Researcher: The target is an NADPH-dependent FMN reductase-like domain-containing protein: MFVIHGSSRRNGNTEALTHMMIDGIEAEQIYLRDHTIYPITDQRHDAEGFQPVNDDYQTLIEQMLEHDTIIFATPLYWYGMSGHMKNFVDRWSQSLRDTSLHFKGKMKGKKMYVVIVGGDNPKLKALPLIAQFQYIFDFVGSSFEGYVIGDANGLDEIKNDAEALAKAQLYNSEFKNHKQK

The starting design is a 65-residue minibinder: MPKLNSREMIALLIQIDYAKELAKQGNKEALKEFAELFKIYKAQVKSDKDIVTTEDQDDLLRRSQ

Where do they meet?

Modeller: The binder's first helix lies across target residues L124, L127, I130, A131, F144 and Y147, with polar Q134, D138 and E163 nearby. A binder loop reaches the target helix bearing A166 and L170. Every verdict on binding comes from a modelled interface, so structures and outcomes alike are computed, not measured.

Researcher: What does I14→M do in the binder's first helix?

Modeller: It is computed to be favorable. Methionine keeps isoleucine's contacts with target I130, A131 and Y147 and also reaches L127, so a longer, flexible side chain may fit this hydrophobic patch better. This mutant becomes the incumbent, the design that further substitutions build on.

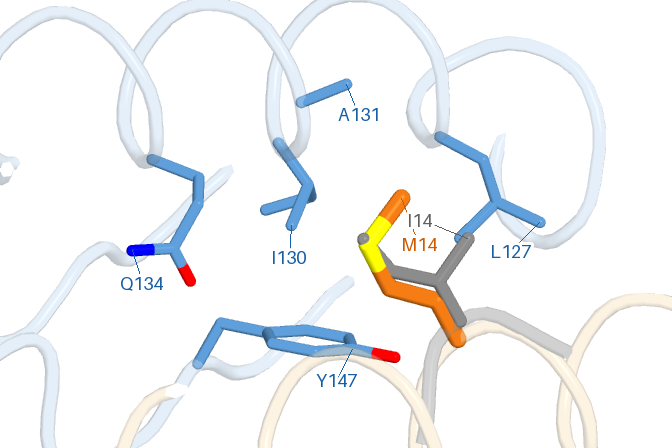
I14→M beside target L127, I130, A131, Q134 and Y147, with the old side chain gray, the new orange and the target blue. Here and below, any dashes link polar atoms that lie close in one sampled model; the text goes by what most predictions agree on, which may be fewer bonds.

Researcher: And A11→D/L13→Q/Q57→M?

Modeller: The combination is computed to be favorable and becomes the incumbent. In the first helix, D11 hydrogen-bonds to target Q134, where alanine had no lasting contact. Q13 keeps leucine's contacts with target Y147 and adds a hydrogen bond to K167. Position 57, in the third helix, only grazes target E163 either way. The new bonds plausibly help, but no substitution can take sole credit.

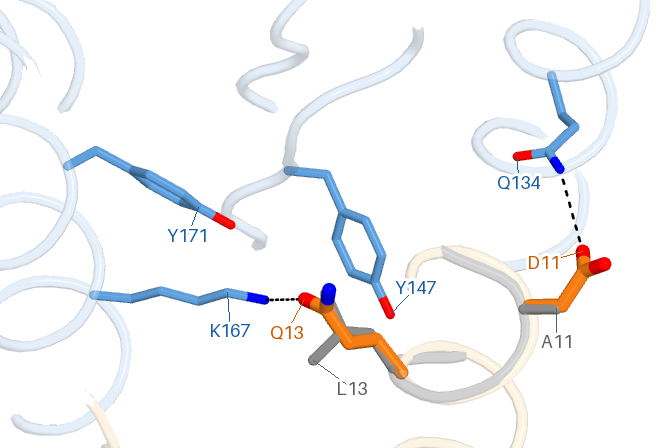
L13→Q and A11→D with target Q134, Y147, K167 and Y171.

Researcher: What about M14→I/Y18→R/T54→S?

Modeller: That is computed to be unfavorable. Isoleucine touches the same residues as the incumbent's methionine, but R18 only brushes target L124 and L127, where tyrosine rested, and loop residue S54 lets go of target E163. Looser packing may be responsible.

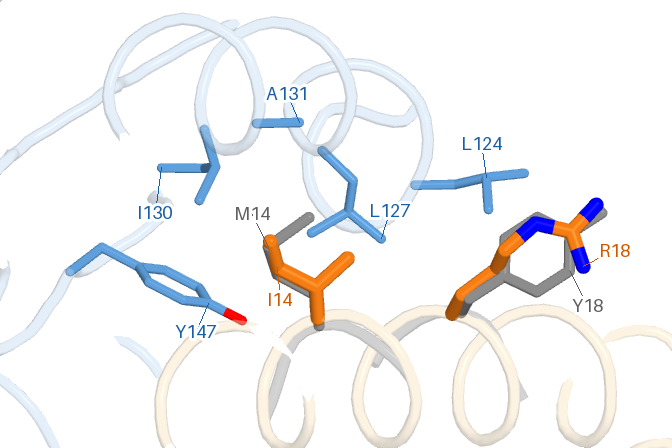
M14→I and Y18→R with target L124, L127, I130, A131 and Y147.

Researcher: How does S6→Y/R7→S/D50→M fare?

Modeller: It is computed to be strongly unfavorable. Y6 trades a hydrogen bond to target S143 for packing against S143 and E145. S7 hydrogen-bonds to target Q134 but loses the D138 salt bridge, while loop residue 50 largely withdraws from target L170. These effects cannot be separated.

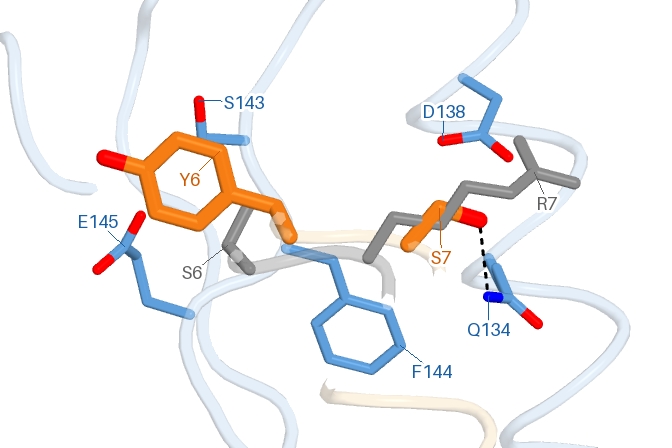
S6→Y and R7→S with target Q134, D138, S143 and E145.

Researcher: And D11→R/Q13→F/V45→E?

Modeller: This mutant, too, is computed to be strongly unfavorable. R11 loses the hydrogen bond to target Q134, and F13 the one to K167. Loop position 45 stays off the interface. The lost bonds or the charge reversal at 11 could contribute.

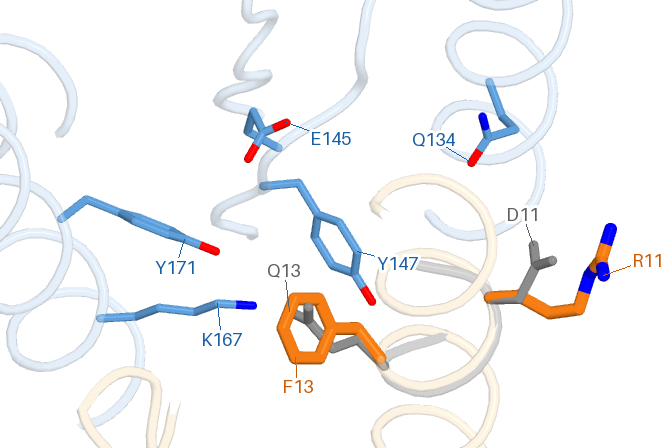
Q13→F and D11→R with target Q134, Y147 and K167.

Researcher: What does Y18→R do alone?

Modeller: It is computed to be neutral, so the incumbent stays. Arginine gives up target L127 but still lies against L124, perhaps using its aliphatic stem in place of the ring.

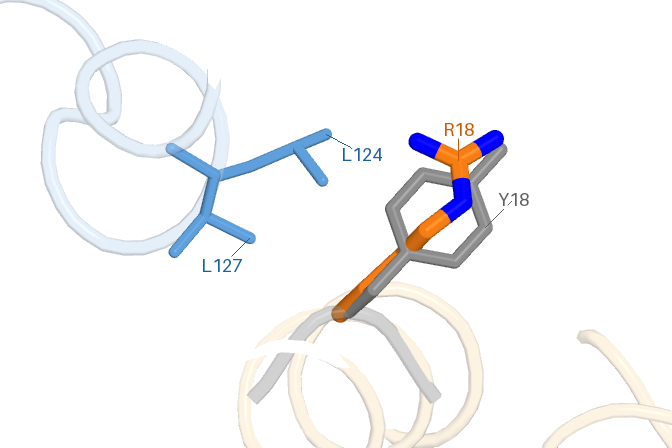
Y18→R with target L124 and L127.

Researcher: And D48→P, in the binder's loop?

Modeller: The prediction is essentially unchanged. Neither aspartate nor proline makes a lasting contact with the target.

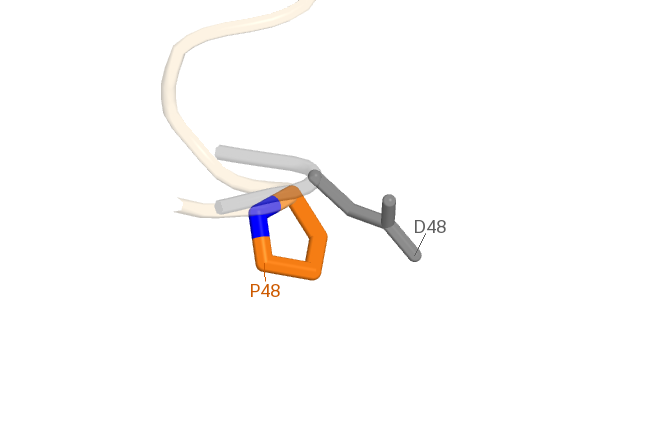
D48→P, with no target residue near enough to draw.

Researcher: What comes of D11→L/D17→L/D50→L?

Modeller: Together they are computed to be strongly unfavorable. The incumbent's D11 and D17 hydrogen-bond to target Q134 and Y147, and D50 rests against L170. Leucine side chains cannot form such bonds, but the mutant cannot be placed reliably, so its contacts are unknown.

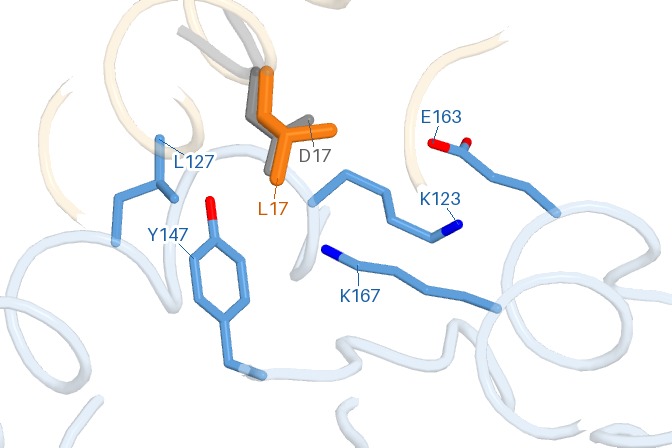
D17→L, overlaid on the earlier pose, with target L127, Y147 and E163.

Researcher: And Q13→F by itself?

Modeller: It is computed to be neutral. Phenylalanine keeps the packing and backbone hydrogen bond with target Y147 while losing the bond to K167. That bond therefore seems dispensable, which points toward D11→R, V45→E or a combined effect in the earlier triple mutant.

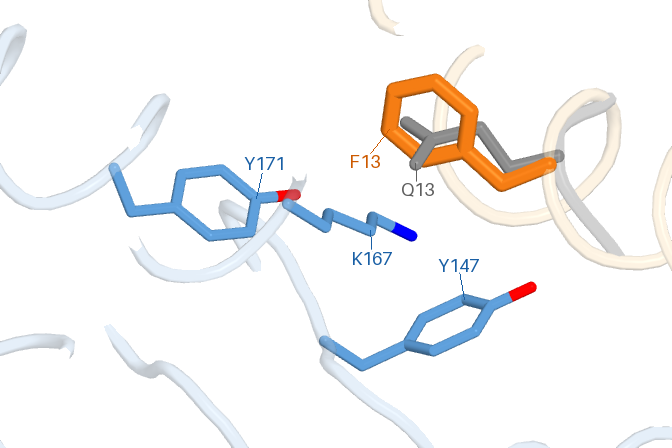
Q13→F with target Y147, K167 and Y171.

Researcher: How about R7→M/Y18→L/V52→R?

Modeller: That set is computed to be strongly unfavorable. M7 touches target D138 without a salt bridge, and L18 scarcely reaches L124 and L127. In the loop, R52 keeps target A166 but loses valine's contacts with K167 and L170. A long, positive side chain may suit that partly hydrophobic spot beside a lysine poorly, though it is not isolated here.

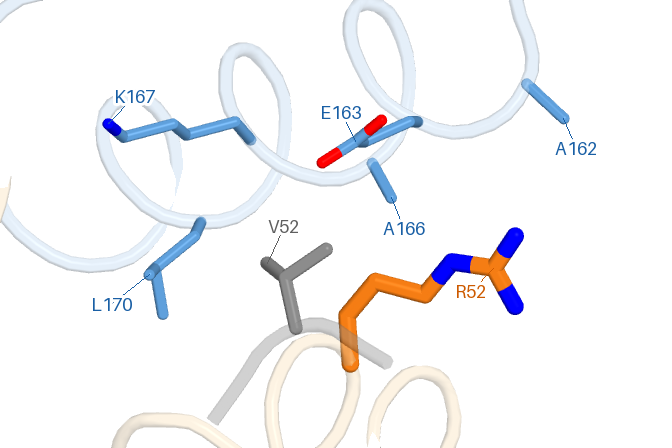
V52→R with target E163, A166, K167 and L170.

Researcher: What does D17→L do alone?

Modeller: It is computed to be strongly unfavorable, with no dependable placement of the binder. Aspartate, in the first helix, sits against target L127 and hydrogen-bonds to Y147. That polar interaction appears to matter more than any repulsion from the target's nearby E163. This substitution could also suffice to explain the triple-leucine result.

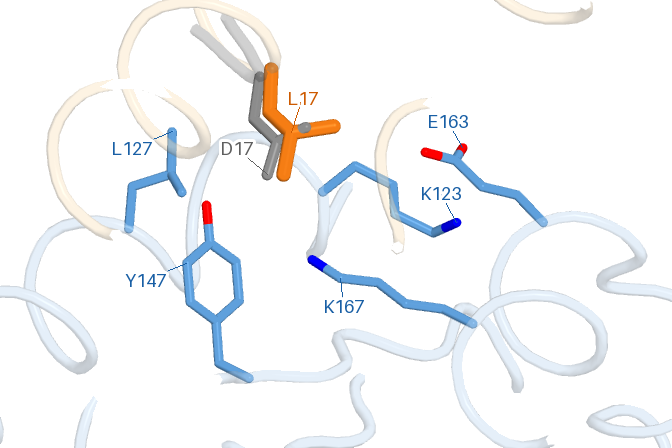
D17→L, overlaid on the earlier pose, with target K123, L127, Y147, E163 and K167.

Researcher: And R7→L?

Modeller: This one is computed to be unfavorable. Leucine preserves the packing and backbone hydrogen bond with target Q134 but loses the D138 salt bridge. Either that loss or a hydrophobic group in polar surroundings might be the cost.

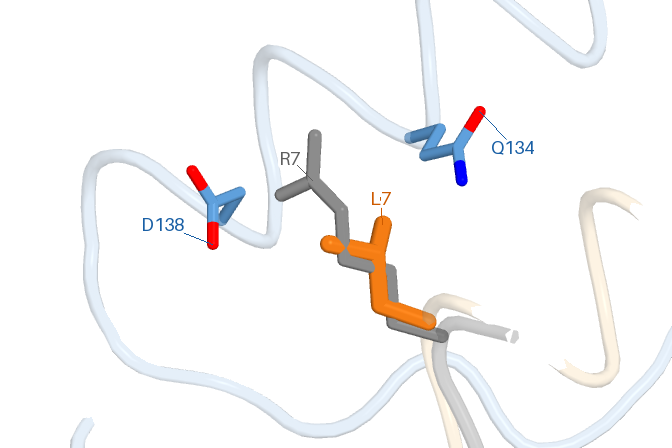
R7→L with target Q134 and D138.

Researcher: What about R7→N/M14→I/D50→F?

Modeller: It is computed to be unfavorable as well. N7 retains only the backbone bond to target Q134, I14 loses A131, and F50 merely skims L170. The result fits the earlier preference for methionine at 14, without singling it out.

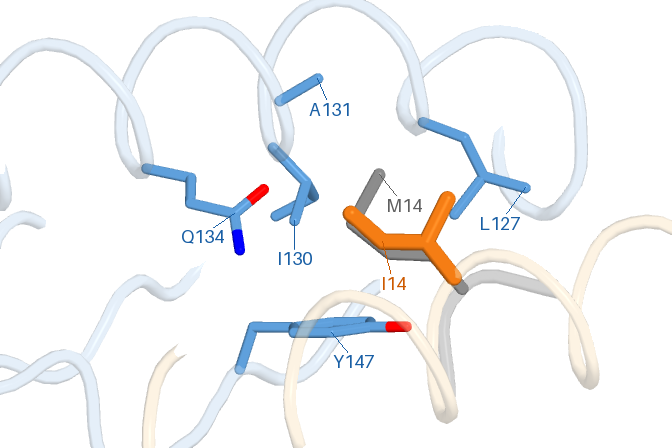
M14→I with target L127, I130, A131 and Y147.

Researcher: And N5→T/Q13→F/D48→S?

Modeller: The trio is computed to be unfavorable. Loop positions 5 and 48 remain out of steady contact, and F13 again loses target K167. Elsewhere, binder S6 gains a hydrogen bond to target E145 and binder V52 leaves A166. With Q13→F neutral alone, the contacts offer no clear explanation.

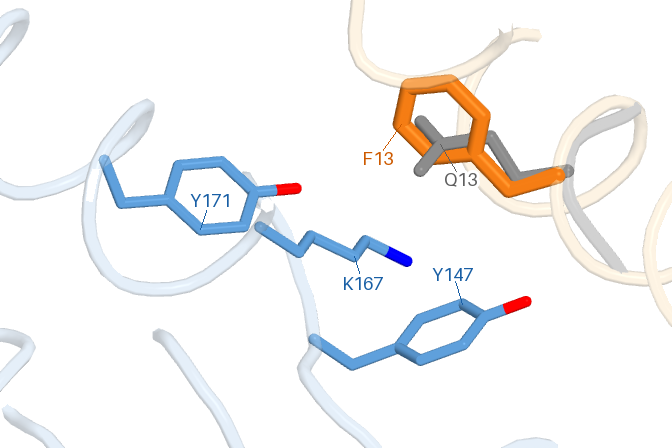
Q13→F beside target Y147, K167 and Y171.

Researcher: How does R7→T compare with the incumbent?

Modeller: It is computed to be about level. Threonine keeps the backbone bond to target Q134 but loses the packing there and the D138 salt bridge. So the missing bridge alone seems not to explain leucine's result, and a small polar residue may simply suit this spot better than leucine.

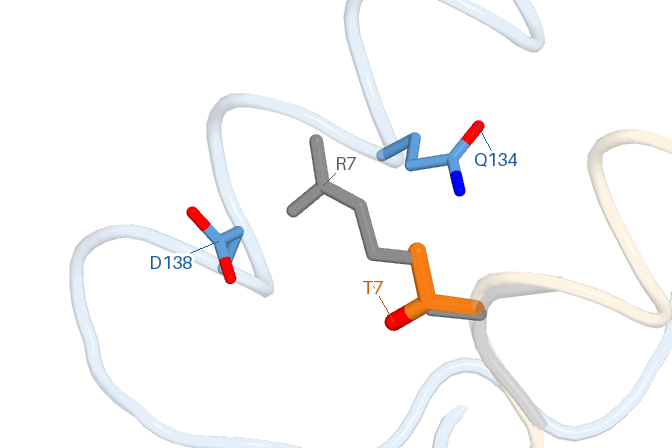
R7→T with target Q134 and D138.

Researcher: And K42→A/D50→A/M57→S?

Modeller: That mutant is computed to be unfavorable. Position 42, in the second helix, has no lasting target contact either way. A50 loses target L170, and S57 no longer grazes E163. Binder V52 and T54 also part from target K167 and E163, suggesting a less well seated loop.

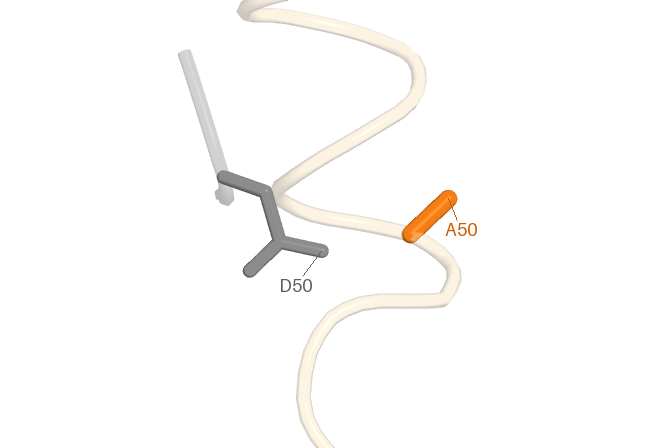
D50→A, with the old binder overlaid on the new pose and no target residue near enough to draw.

Researcher: What happens with R7→K/Q13→V/E21→D?

Modeller: It is computed to be strongly unfavorable. In the incumbent, R7 meets target Q134 and D138, Q13 meets Y147 and K167, and E21 meets K123 and L124. The mutant's placement is too uncertain to read contacts from. Charges are preserved, so shorter reach or the lower helix propensity of valine and aspartate might be involved.

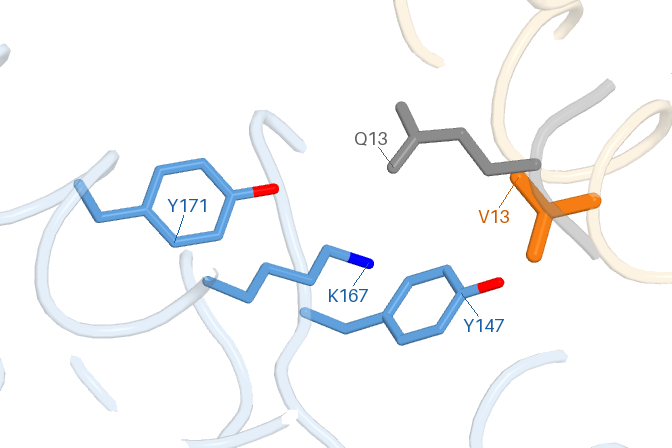
Q13→V, overlaid on the earlier pose, with target Y147, K167 and Y171.

Researcher: And M57→L?

Modeller: The substitution is computed to be unfavorable. Methionine's faint contact with target E163 disappears, binder V52 and T54 lose target K167 and E163, and binder D56 approaches the like-charged E163. Binder K24 gains a salt bridge to E163, apparently without compensating. Methionine may act indirectly by positioning the loop.

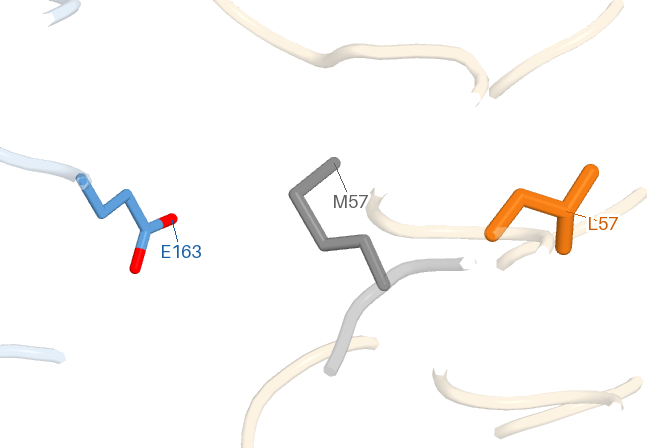
M57→L with target E163.

Researcher: Which design comes out best overall?

Modeller: The incumbent carrying A11→D/L13→Q/I14→M/Q57→M, computed to be far more favorable than the start, with a confidently predicted interface: MPKLNSREMIDLQMQIDYAKELAKQGNKEALKEFAELFKIYKAQVKSDKDIVTTEDMDDLLRRSQ

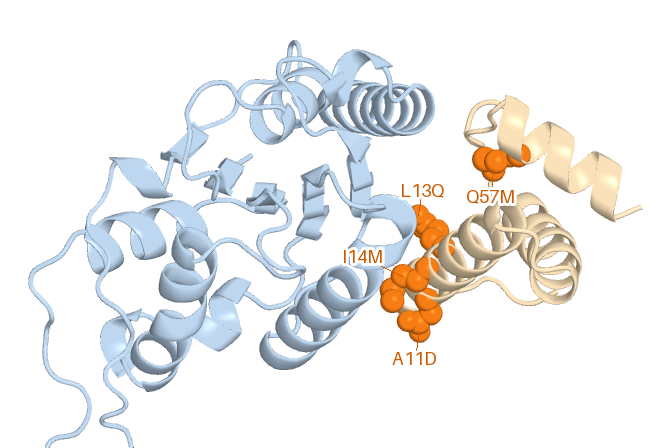
The final complex, target pale blue and binder pale orange, with side chains that differ from the start as orange spheres.

Researcher: What does this target want from a binder?

Modeller: The predictions favor a first helix with aspartate at 17, hydrogen-bonding to target Y147, and methionine at 14 against target I130, A131 and Y147. Aspartate at 11, bonding to target Q134, also looks useful, though the evidence comes only from combinations. The same caution applies to binder D50, V52 and T54, whose compact side chains rest along the target helix from E163 to L170. Nearby, at binder position 57, methionine is preferred to leucine.

The binder tolerates threonine at 7, phenylalanine at 13, arginine at 18 or proline at 48 individually, with no predicted gain. The predictions argue against leucine at 7, against combinations that strip the helix's polar contacts or loosen the loop, and most clearly against leucine at 17.